Designing a nanobody against a serine/threonine protein kinase

The target is a non-specific serine/threonine protein kinase from animals (Eumetazoa), and the sequence used here may be a single domain of it.

Target sequence: MNDTSMGEKPRSLRFTWSMKTTSSMDPPEMMDEIKKVLDLNSCDYEQRENFLLFCCHGNPADANHVQWEMEVCKLPRLSLNGVRFKRIAGTSINFKNIASKVANELKL

Starting binder, a nanobody of 115 residues: QVQLQESGGGLVQAGGSLRLSCAASGSLGGFHFQTWYRQAPGKQREWVATMIAEEDPDYASSVEGRFTLSRDNAKNTVYLQMNSLKPEDTAVYYCNLKGFQRSYWGQGTQVTVSS

The two are predicted to dock like this:
């Protein structure tokens, strides 16, 4: 069964101290804000699950190409939601540059 | 402007195979994502498989090991080989090319897997 209805709720994370951003905003609204900020920063993204985006920035042929995940997760210990960033490809410096810009611009 | 045409869908018995094709009217270059999605009646559209640029493909866990994504640059075509098909794979399959704030979709091709 390829049922994605389980994505109506974000998964919970047990390790909340590593999250970059937190919010009491509902997860669907957080996803909309993330997409807005990604669009404003010329990032492309692909929604892989209801609360998981695979993101890219830069030309794939260039050395500055970066790929990362953004996921809205529940943080039960804080009774909040958070946005998890995970670098998939590209240098740590290039990832930090675009991820920090996106994280700072999120209005969560 | 890129136009996409899916083909290869149809009715097949469980355990069978189909090969979907997505022919683009222009080069596949310049897109970050070459992706197949599917949507069953009454369900949300579901990601199936993606090739990022010319890297090895990523697959949804529900299809990994059974489906294979590939491309032919000379024909500007992306393929989805679907093996060991199950009734749960029944859906309209959509091809999508996305990159640099552009996104192009095909019309969809129906895949129906009977038990």
């Amino acid at each position: 069964m390829n049922d994605t209805s389980m994505g109506e709720k974000p998964r919970s994370l047990r390790f909340t101290w590593s999250m970059k951003t937190t919010s009491s905003m509902d997860p669907p609204e957080m996803m909309d804000e993330i997409k807005k900020v990604l669009d404003l920063n010329s990032c492309d993204y692909e929604q892989r699950e209801n609360f998981l985006l695979f993101c890219c920035h830069g030309n794939p042929a260039d050395a500055n190409h970066v790929q990362w995940e953004m996921e809205v997760c529940k943080l039960p210990r804080l009774s909040l939601n958070g946005v998890r960033f995970k670098r998939i490809a590209g240098t740590s410096i290039n990832f930090k540059n675009i991820a920090s810009k996106v994280a700072n611009e999120l209005k969560l | 402007q890129v136009q996409l045409q899916e083909s290869g869908g149809g009715l097949v018995q469980a355990g069978g195979s189909l090969r979907l094709s997505c022919a683009a009217s222009g080069s596949l270059g310049g897109f970050h994502f070459q992706t197949w999605y599917r949507q069953a009646p009454g369900k949300q559209r579901e990601w199936v498989a993606t090739m990022i640029a010319e890297e090895d493909p990523d697959y949804a866990s529900s299809v990994e090991g059974r489906f294979t994504l590939s491309r032919d640059n000379a024909k500007n075509t992306v393929y989805l080989q679907m093996n060991s098909l199950k009734p749960e794979d029944t859906a309209v399959y959509y091809c999508n090319l996305k990159g640099f704030q552009r996104s192009y979709w095909g019309q969809g091709t129906q895949v129906t897997v009977s038990s």

The site on the target comprises strand residues D44, Y45, E46, Q47, R48, F54, C56, H57 and Q67, along with loop residues D3, G7, E8, N50, G58, P60 and H65. Numbering runs sequentially along each chain rather than following an antibody scheme, and every replacement is in the binder. All structures and changes in binding described here are computed predictions, not measurements.

1. Problem: Binder T50, in CDR2, hydrogen-bonds to target E46 and rests against it. How does T50I affect recognition of the target? Solution: Predicted recognition suffers greatly, and the starting design is kept. The candidate cannot be placed reliably on the target. Isoleucine is branched like threonine but has no hydroxyl, so it probably leaves the target carboxylate facing a nonpolar group with no hydrogen bond to offer.

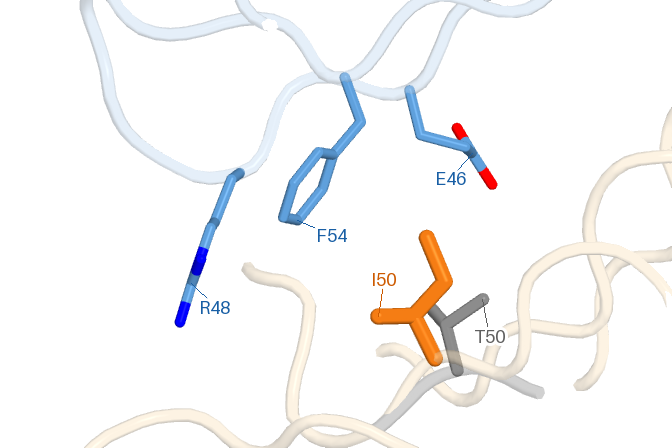
T50I beside target E46, R48 and F54, with the old side chain in gray, the new one in orange and target residues in blue. Dashes in these pictures mark polar contacts in a single prediction; the text goes by what most predictions agree on, which may be fewer bonds.

2. Problem: Binder D56, in CDR2, has no consistent contact with the target. What is the binding verdict on D56Q? Solution: Favorable, with stronger binding predicted, so this becomes the best design so far. The new glutamine hydrogen-bonds to target Q67, and binder framework residue Y37 gains a hydrogen bond to target E46. The longer, neutral side chain seems to reach a partner that aspartate does not.

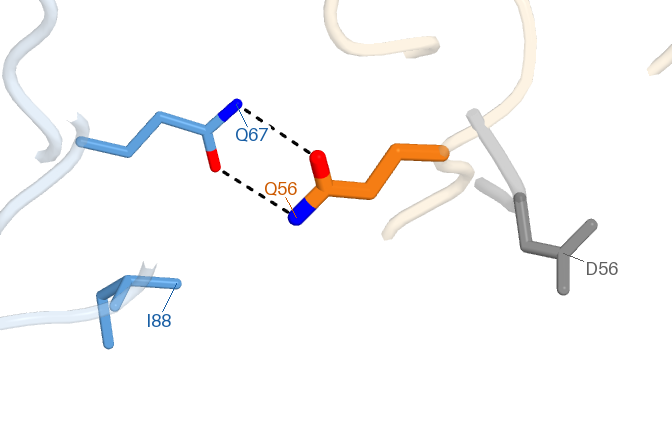
D56Q with target Q67 and I88.

3. Problem: Binder H32, in CDR1, lies against target D44, C56 and P60 and hydrogen-bonds to D44 and the G58 backbone. Binder I52, in CDR2, touches target F54. Would H32N/I52M mature affinity? Solution: No, it erodes predicted affinity and is dropped. Asparagine keeps the bond to target D44 and contact with C56 and P60, but loses the G58 bond. Methionine spreads over target F54, C56 and Q67, while binder E55 takes over the bond to target Q67 from binder Q56. The shorter asparagine may bridge strand and loop less well, although either replacement could be responsible.

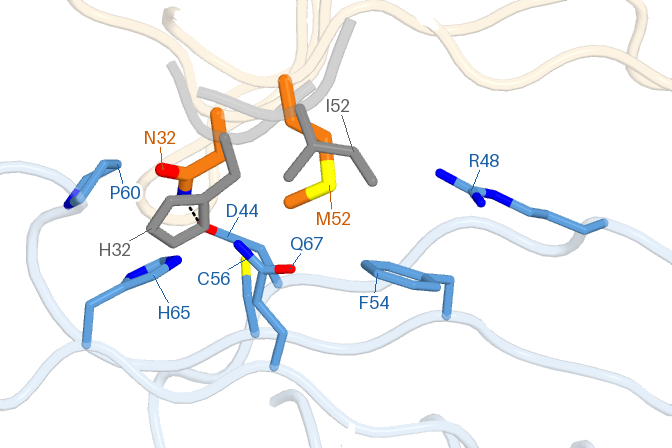
H32N/I52M with target D44, F54, C56, P60 and Q67.

4. Problem: Binder F33, in CDR1, covers target D44, Y45, E46, F54 and C56. Describe how the F33L candidate binds compared with the best design so far. Solution: It is predicted to bind more weakly and is set aside. Leucine reaches only target F54 and C56, and neighboring binder H32 stops resting on target D44 and C56. A flat ring probably covers this stretch of strands better than a smaller, branched side chain.

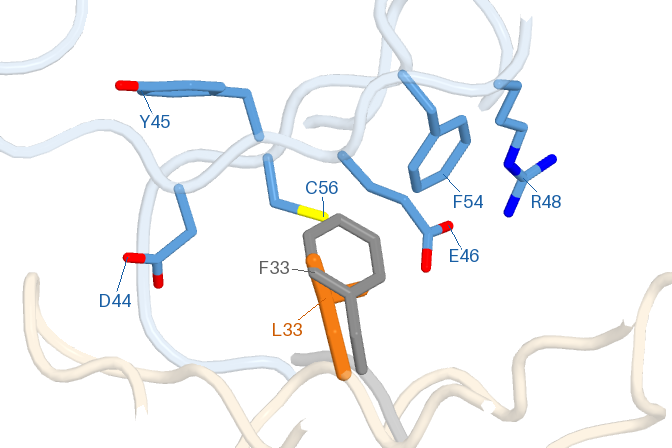
F33L with target D44, Y45, E46, R48, F54 and C56.

5. Problem: Binder Q56 hydrogen-bonds to target Q67. Binder F100, in CDR3, leans on target G58 and N59 and uses its backbone to bond to target D44. What does Q56L/F100K do to recognition? Solution: Recognition is expected to suffer badly, and neither replacement is kept. Leucine finds no lasting contact, while lysine keeps only the backbone bond. Leucine's inability to hydrogen-bond to target Q67 plausibly contributes, but its effect cannot be separated from the lysine's.

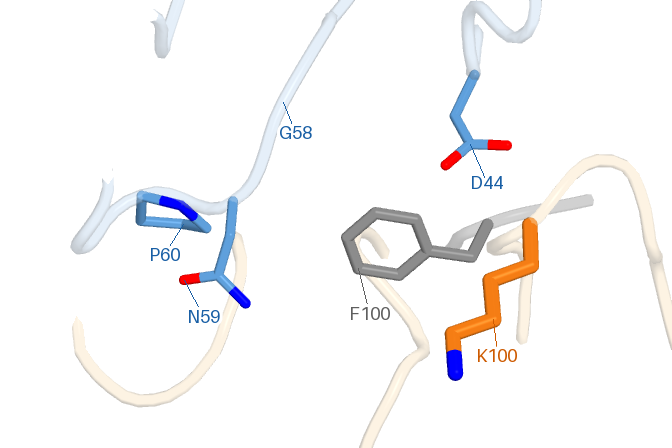
F100K with target D44, G58, N59 and P60.

6. Problem: In CDR1, binder F31 makes no regular target contact, whereas binder F33 spans target D44 to E46, F54 and C56. What is the verdict on F31H/F33Y? Solution: Unfavorable, with much weaker binding predicted, so the pair is discarded. No dependable bound arrangement emerges. There may be no room for tyrosine's extra hydroxyl, though the histidine could also disturb the shape of CDR1.

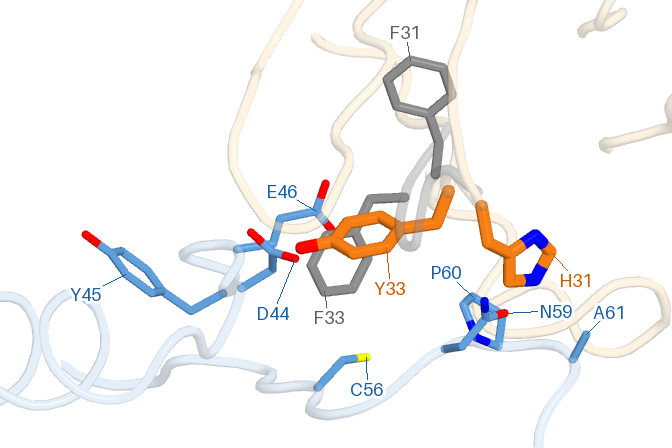
F31H/F33Y laid onto the earlier design's pose, with target D44, Y45, E46, C56 and P60.

7. Problem: Binder G99, in CDR3, only grazes target D44. Would G99D count as an affinity-maturing change? Solution: No, computed affinity falls, and glycine stays. Aspartate also makes just glancing contact with target D44. Binder F100 gains contact with target S42, but binder Q101 loses its backbone bond to target D44, and binder H32 loses contact with target C56. Repulsion between the two aspartates, or the loss of glycine's flexibility, may shift the loop.

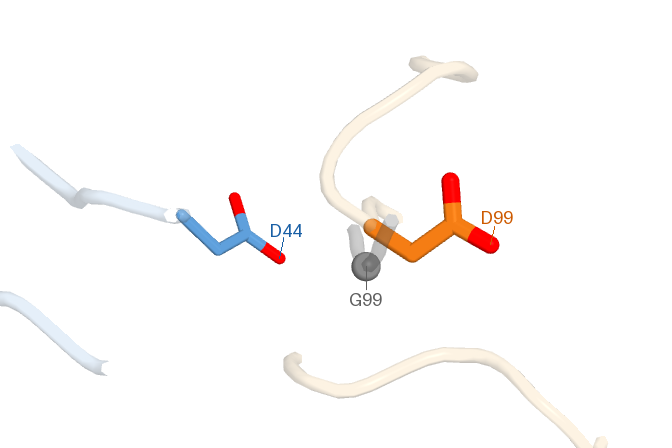
G99D with target D44.

8. Problem: Binder T50 bonds to target E46, while binder F100 touches target G58 and N59 and bonds through its backbone to target D44. How does T50H/F100Y bind relative to the best design so far? Solution: Far more weakly, according to the prediction, so it is not adopted. Histidine still hydrogen-bonds to target E46 and adds contact with F54, while tyrosine keeps only the backbone bond. The contacts do not readily explain so large a loss, though crowding by the larger side chains is possible.

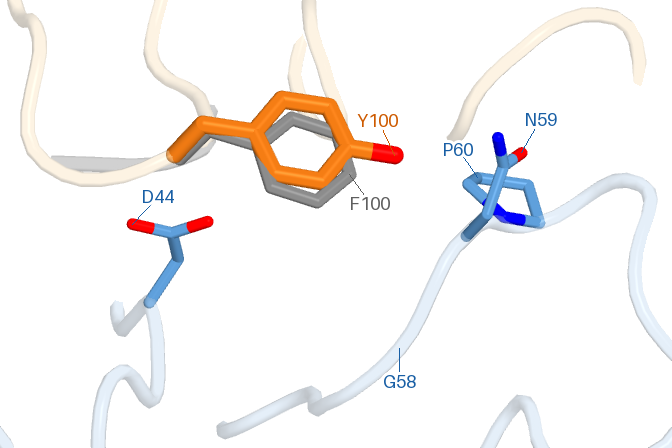
F100Y with target D44, G58, N59 and P60.

9. Problem: Binder K98, in CDR3, hydrogen-bonds to the backbone of target Y45. How well does the binder recognize the target after K98A? Solution: Predicted recognition deteriorates sharply, so lysine is retained. The modelled complex is too uncertain to show contacts. Alanine removes both reach and a positive charge near acidic target D44 and E46, and either could matter.

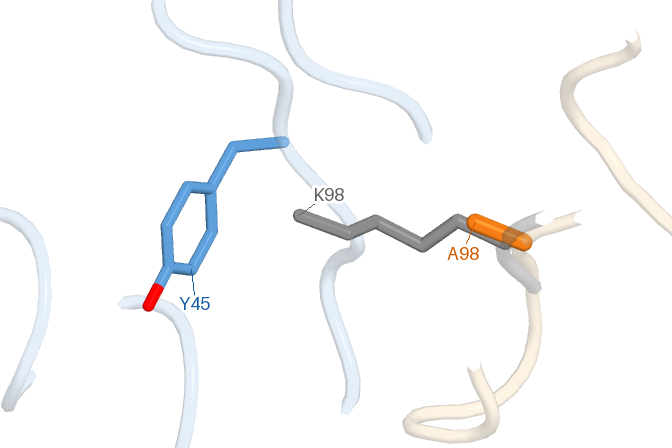
K98A with target Y45.

10. Problem: Binder F33 and I52 both touch target F54, and the former also covers target D44 to E46 and C56. What is the binding verdict on F33L/I52L? Solution: Strongly unfavorable in the prediction, and the pair is rejected. The candidate has no convincing position on the target. F33L alone already weakens modelled binding, and reshaping a second side chain against target F54 may compound the poor fit, even though both remain hydrophobic.

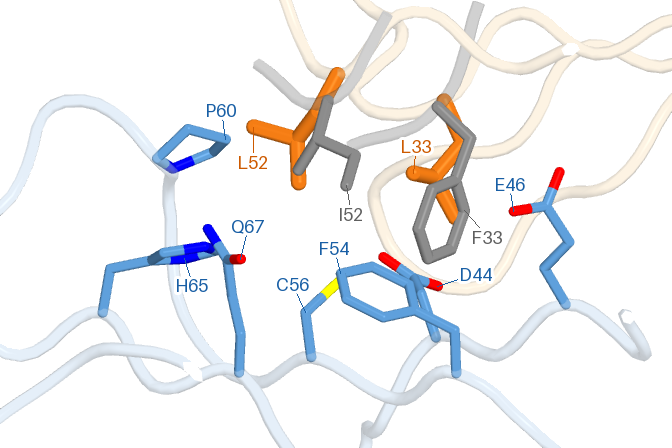
F33L/I52L with target D44, E46, F54, C56 and Q67.

11. Problem: Binder F33 sits on the patch around target F54 and C56. Binder Q101, in CDR3, hydrogen-bonds to the backbone of target C43 and, through its own backbone, to target D44. Does F33K/Q101N mature affinity? Solution: No, expected affinity drops steeply, and the best design so far stands. No trustworthy binding geometry is found. Lysine probably brings a charge onto a partly nonpolar patch, and the shorter asparagine may fall short of target C43.

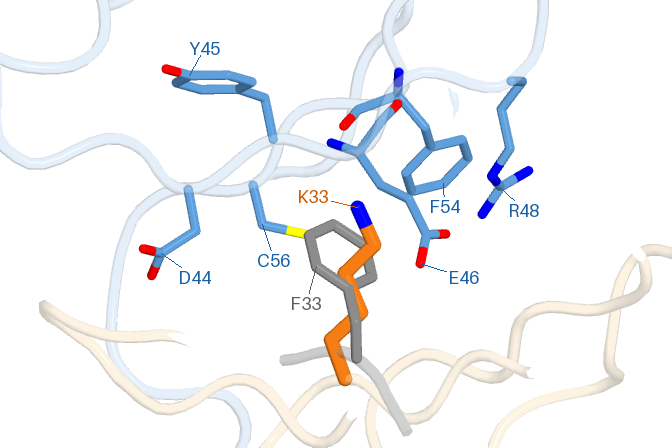
F33K laid onto the earlier design's pose, with target D44, Y45, E46, F54 and C56.

12. Problem: Binder F33 and I52 supply nonpolar contact with target F54. Describe how F33H/I52T binds compared with the best design so far. Solution: Its modelled binding is much weaker, and it is not carried forward. Its placement is unresolved. Histidine preserves a ring and threonine a branch, but both are smaller and more polar, which likely suits target F54 poorly.

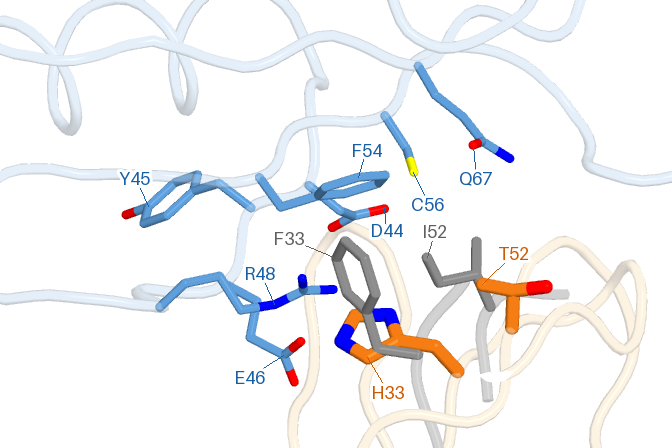
F33H/I52T laid onto the earlier design's pose, with target E46, F54, C56 and Q67.

13. Problem: Binder G99 brushes target D44, and binder Q101 hydrogen-bonds to target C43 and D44. What is the effect of G99P/Q101M on recognition? Solution: Recognition is predicted to suffer severely, so both are dropped. The candidate yields no reliable complex. Proline restricts the backbone and may bend CDR3 away from target D44, while methionine lacks glutamine's hydrogen-bonding amide. Their separate effects are unknown.

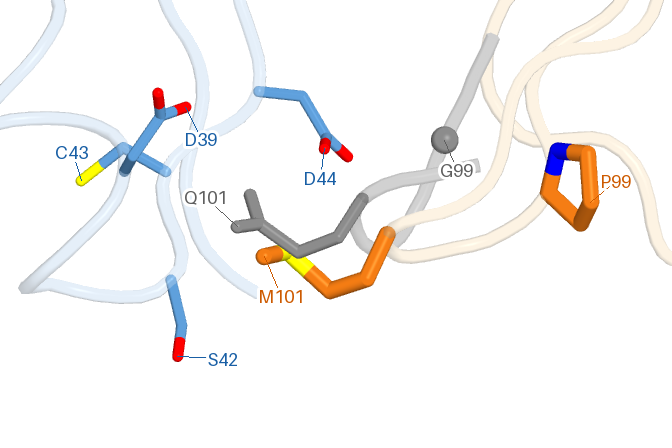
G99P/Q101M with target D39, S42, C43 and D44.

14. Problem: Binder F33 lies across target D44 to E46, F54 and C56, with binder I52 also against target F54. What is the verdict on F33S/I52V? Solution: Unfavorable, with far weaker computed binding, and the pair is left behind. Its contacts cannot be assigned with confidence. Shrinking both side chains probably leaves the hydrophobic part of the site poorly covered.

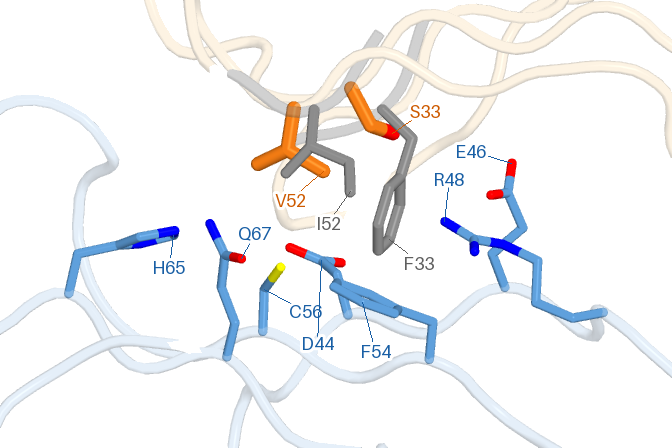
F33S/I52V laid onto the earlier design's pose, with target D44, E46, F54 and C56.

15. Problem: Binder T50 both touches and hydrogen-bonds to target E46. Binder F100 rests on target G58 and N59, with a backbone bond to target D44. Would T50S/F100G be considered affinity-maturing? Solution: Yes, predicted affinity rises, and this candidate, which retains D56Q, becomes the best design so far. Serine keeps the bond to target E46 and glycine the backbone bond to target D44. The packing at both positions disappears, as does the bond from binder Y37 to target E46, so contacts alone do not explain the gain. Smaller residues may let the remaining bonds form with less strain, but neither replacement can be credited alone.

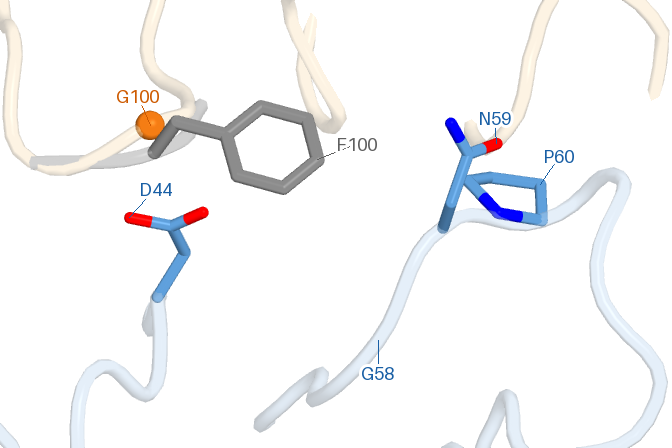
F100G with target D44, G58, N59 and P60.

16. Problem: Binder H32 touches target D44, C56 and P60 and hydrogen-bonds to D44 and the G58 backbone. Binder Q101 now touches target S42 and bonds to target C43 and D44. How does H32R/Q101G bind compared with the best design so far? Solution: It is predicted to bind more tightly and becomes the best design so far. Arginine forms a salt bridge with target D44, still rests on D44 and C56, and keeps the G58 bond. Glycine merely skims target D44. Binder Y37 gains a bond to the backbone of target Q47, while binder K98 loses its bond to target Y45 and settles against target E46. The new charge pair may outweigh the lost glutamine bonds, although a more flexible CDR3 could also help.

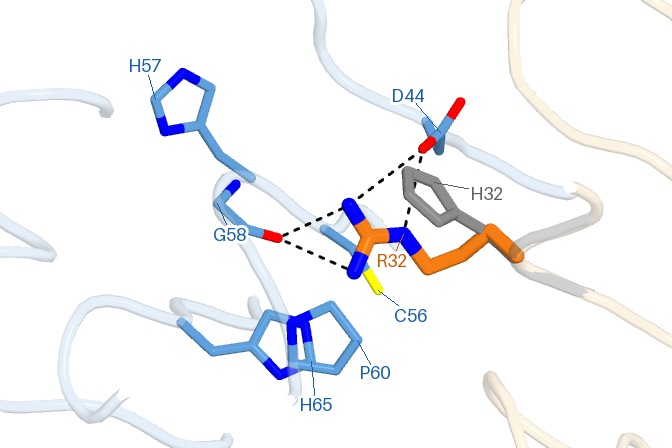
H32R, with the old binder laid onto the new pose, beside target D44, C56, G58 and P60.

17. Problem: Binder R32 forms a salt bridge with target D44, and binder D58, in CDR2, forms another with target R48. How does R32Y/D58G affect recognition? Solution: Modelled recognition suffers greatly, and neither replacement is retained. Tyrosine lies against target D44, C56, G58 and P60 and keeps the bond to the G58 backbone. The new glycine has no stable contact, and binder Q56 loses its bond to target Q67. Hydrogen bonds appear elsewhere, including one from binder S50 to target R48, but they apparently cannot make up for the missing salt bridges.

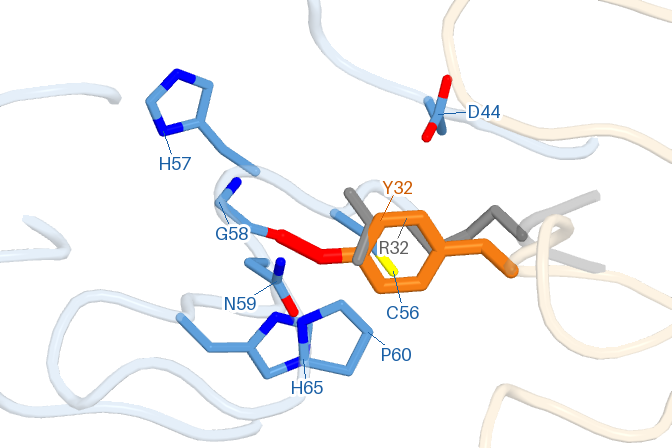
R32Y with target D44, C56, G58 and P60.

18. Problem: With its neighbor now arginine, binder F33 still covers target D44, Y45, E46, F54 and C56. What is the binding verdict on F33L in this setting? Solution: Unfavorable, with much weaker binding predicted, so phenylalanine stays. Leucine touches the same target residues this time, yet binder R32 shifts toward target P60 and H65, and binder Y37 and Q56 lose their bonds to target Q47 and Q67. Seating the smaller side chain may pull the rest of the interface out of alignment.

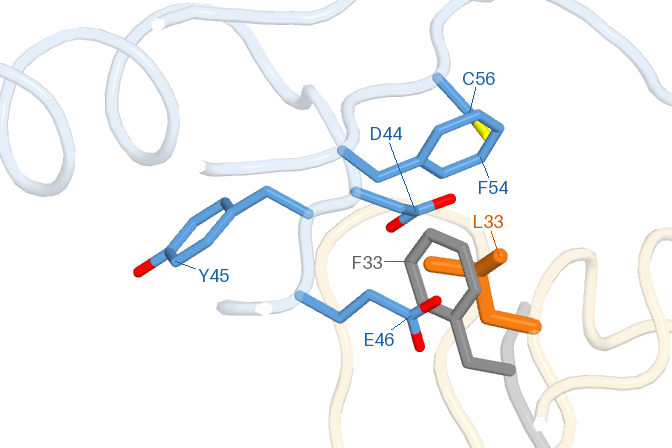
F33L with target D44, Y45, E46, F54 and C56.

19. Problem: Binder T35, in CDR1, hydrogen-bonds to target E46, and binder G99 lightly contacts target D44. Would T35F/G99D mature affinity? Solution: No, it heavily erodes predicted affinity and is rejected. No well-defined complex results. Phenylalanine replaces a hydroxyl with a bulky ring that probably crowds target E46. However, G99D alone weakens predicted binding in candidate 7, so the loss cannot be assigned wholly to T35F.

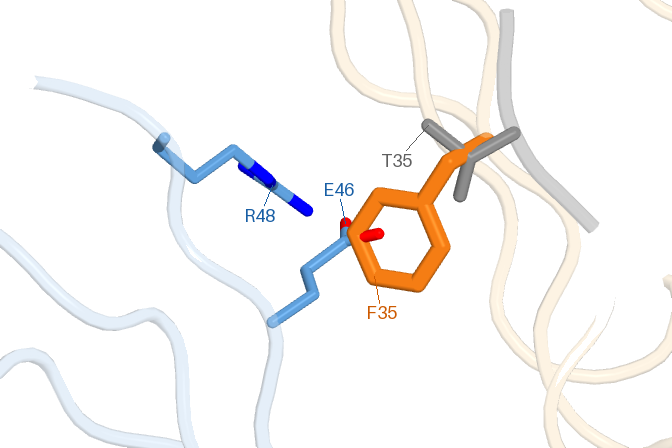
T35F laid onto the earlier design's pose, with target E46 and R48.

The best design overall is candidate 16, which carries H32R/T50S/D56Q/F100G/Q101G. It is predicted to bind far better than the starting nanobody, and its interface is modelled with confidence.

Final sequence: QVQLQESGGGLVQAGGSLRLSCAASGSLGGFRFQTWYRQAPGKQREWVASMIAEEQPDYASSVEGRFTLSRDNAKNTVYLQMNSLKPEDTAVYYCNLKGGGRSYWGQGTQVTVSS

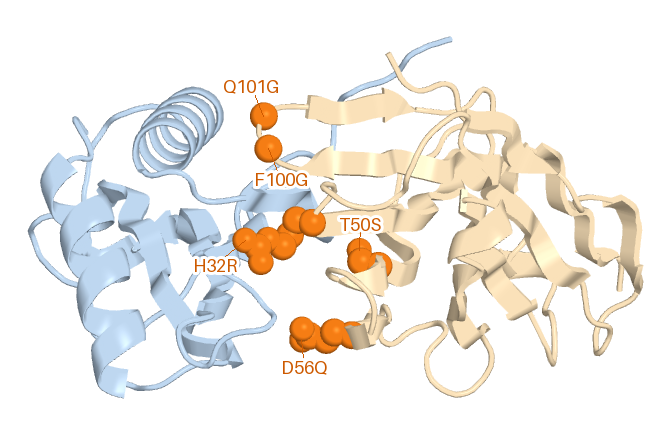
The whole final complex, with the target in pale blue, the binder in pale orange and the side chains that differ from the start as orange spheres.

What does this target want from a binder? The predictions favor a nonpolar center, with phenylalanine at binder position 33 lying across target D44 to E46, F54 and C56. Every candidate that replaces it fares worse, including those with leucine as the only change. Binder I52 adds contact with target F54 and appears worth keeping, though it is only ever replaced alongside another residue.

Around that center, the predictions favor matched polar groups. Small hydroxyl side chains at binder positions 35 and 50 serve target E46, and glutamine at binder position 56 reaches target Q67. Binder R32 and D58 pair with the opposite charges of target D44 and R48, while the long, positive binder K98 lies along target Y45 and E46. The framework takes part too, with binder Y37, Q44 and W47 meeting target Q47, G7 and R48, respectively. In CDR3, the favored design has glycines at positions 99 to 101, and position 100 holds target D44 through its backbone alone.

The predictions argue against smaller or more polar residues at binder position 33, isoleucine at 50, alanine at 98 and aspartate at 99. Less directly, since the evidence comes from paired replacements, they discourage bulky rings at 35 or 50, proline at 99 and removal of the salt bridges.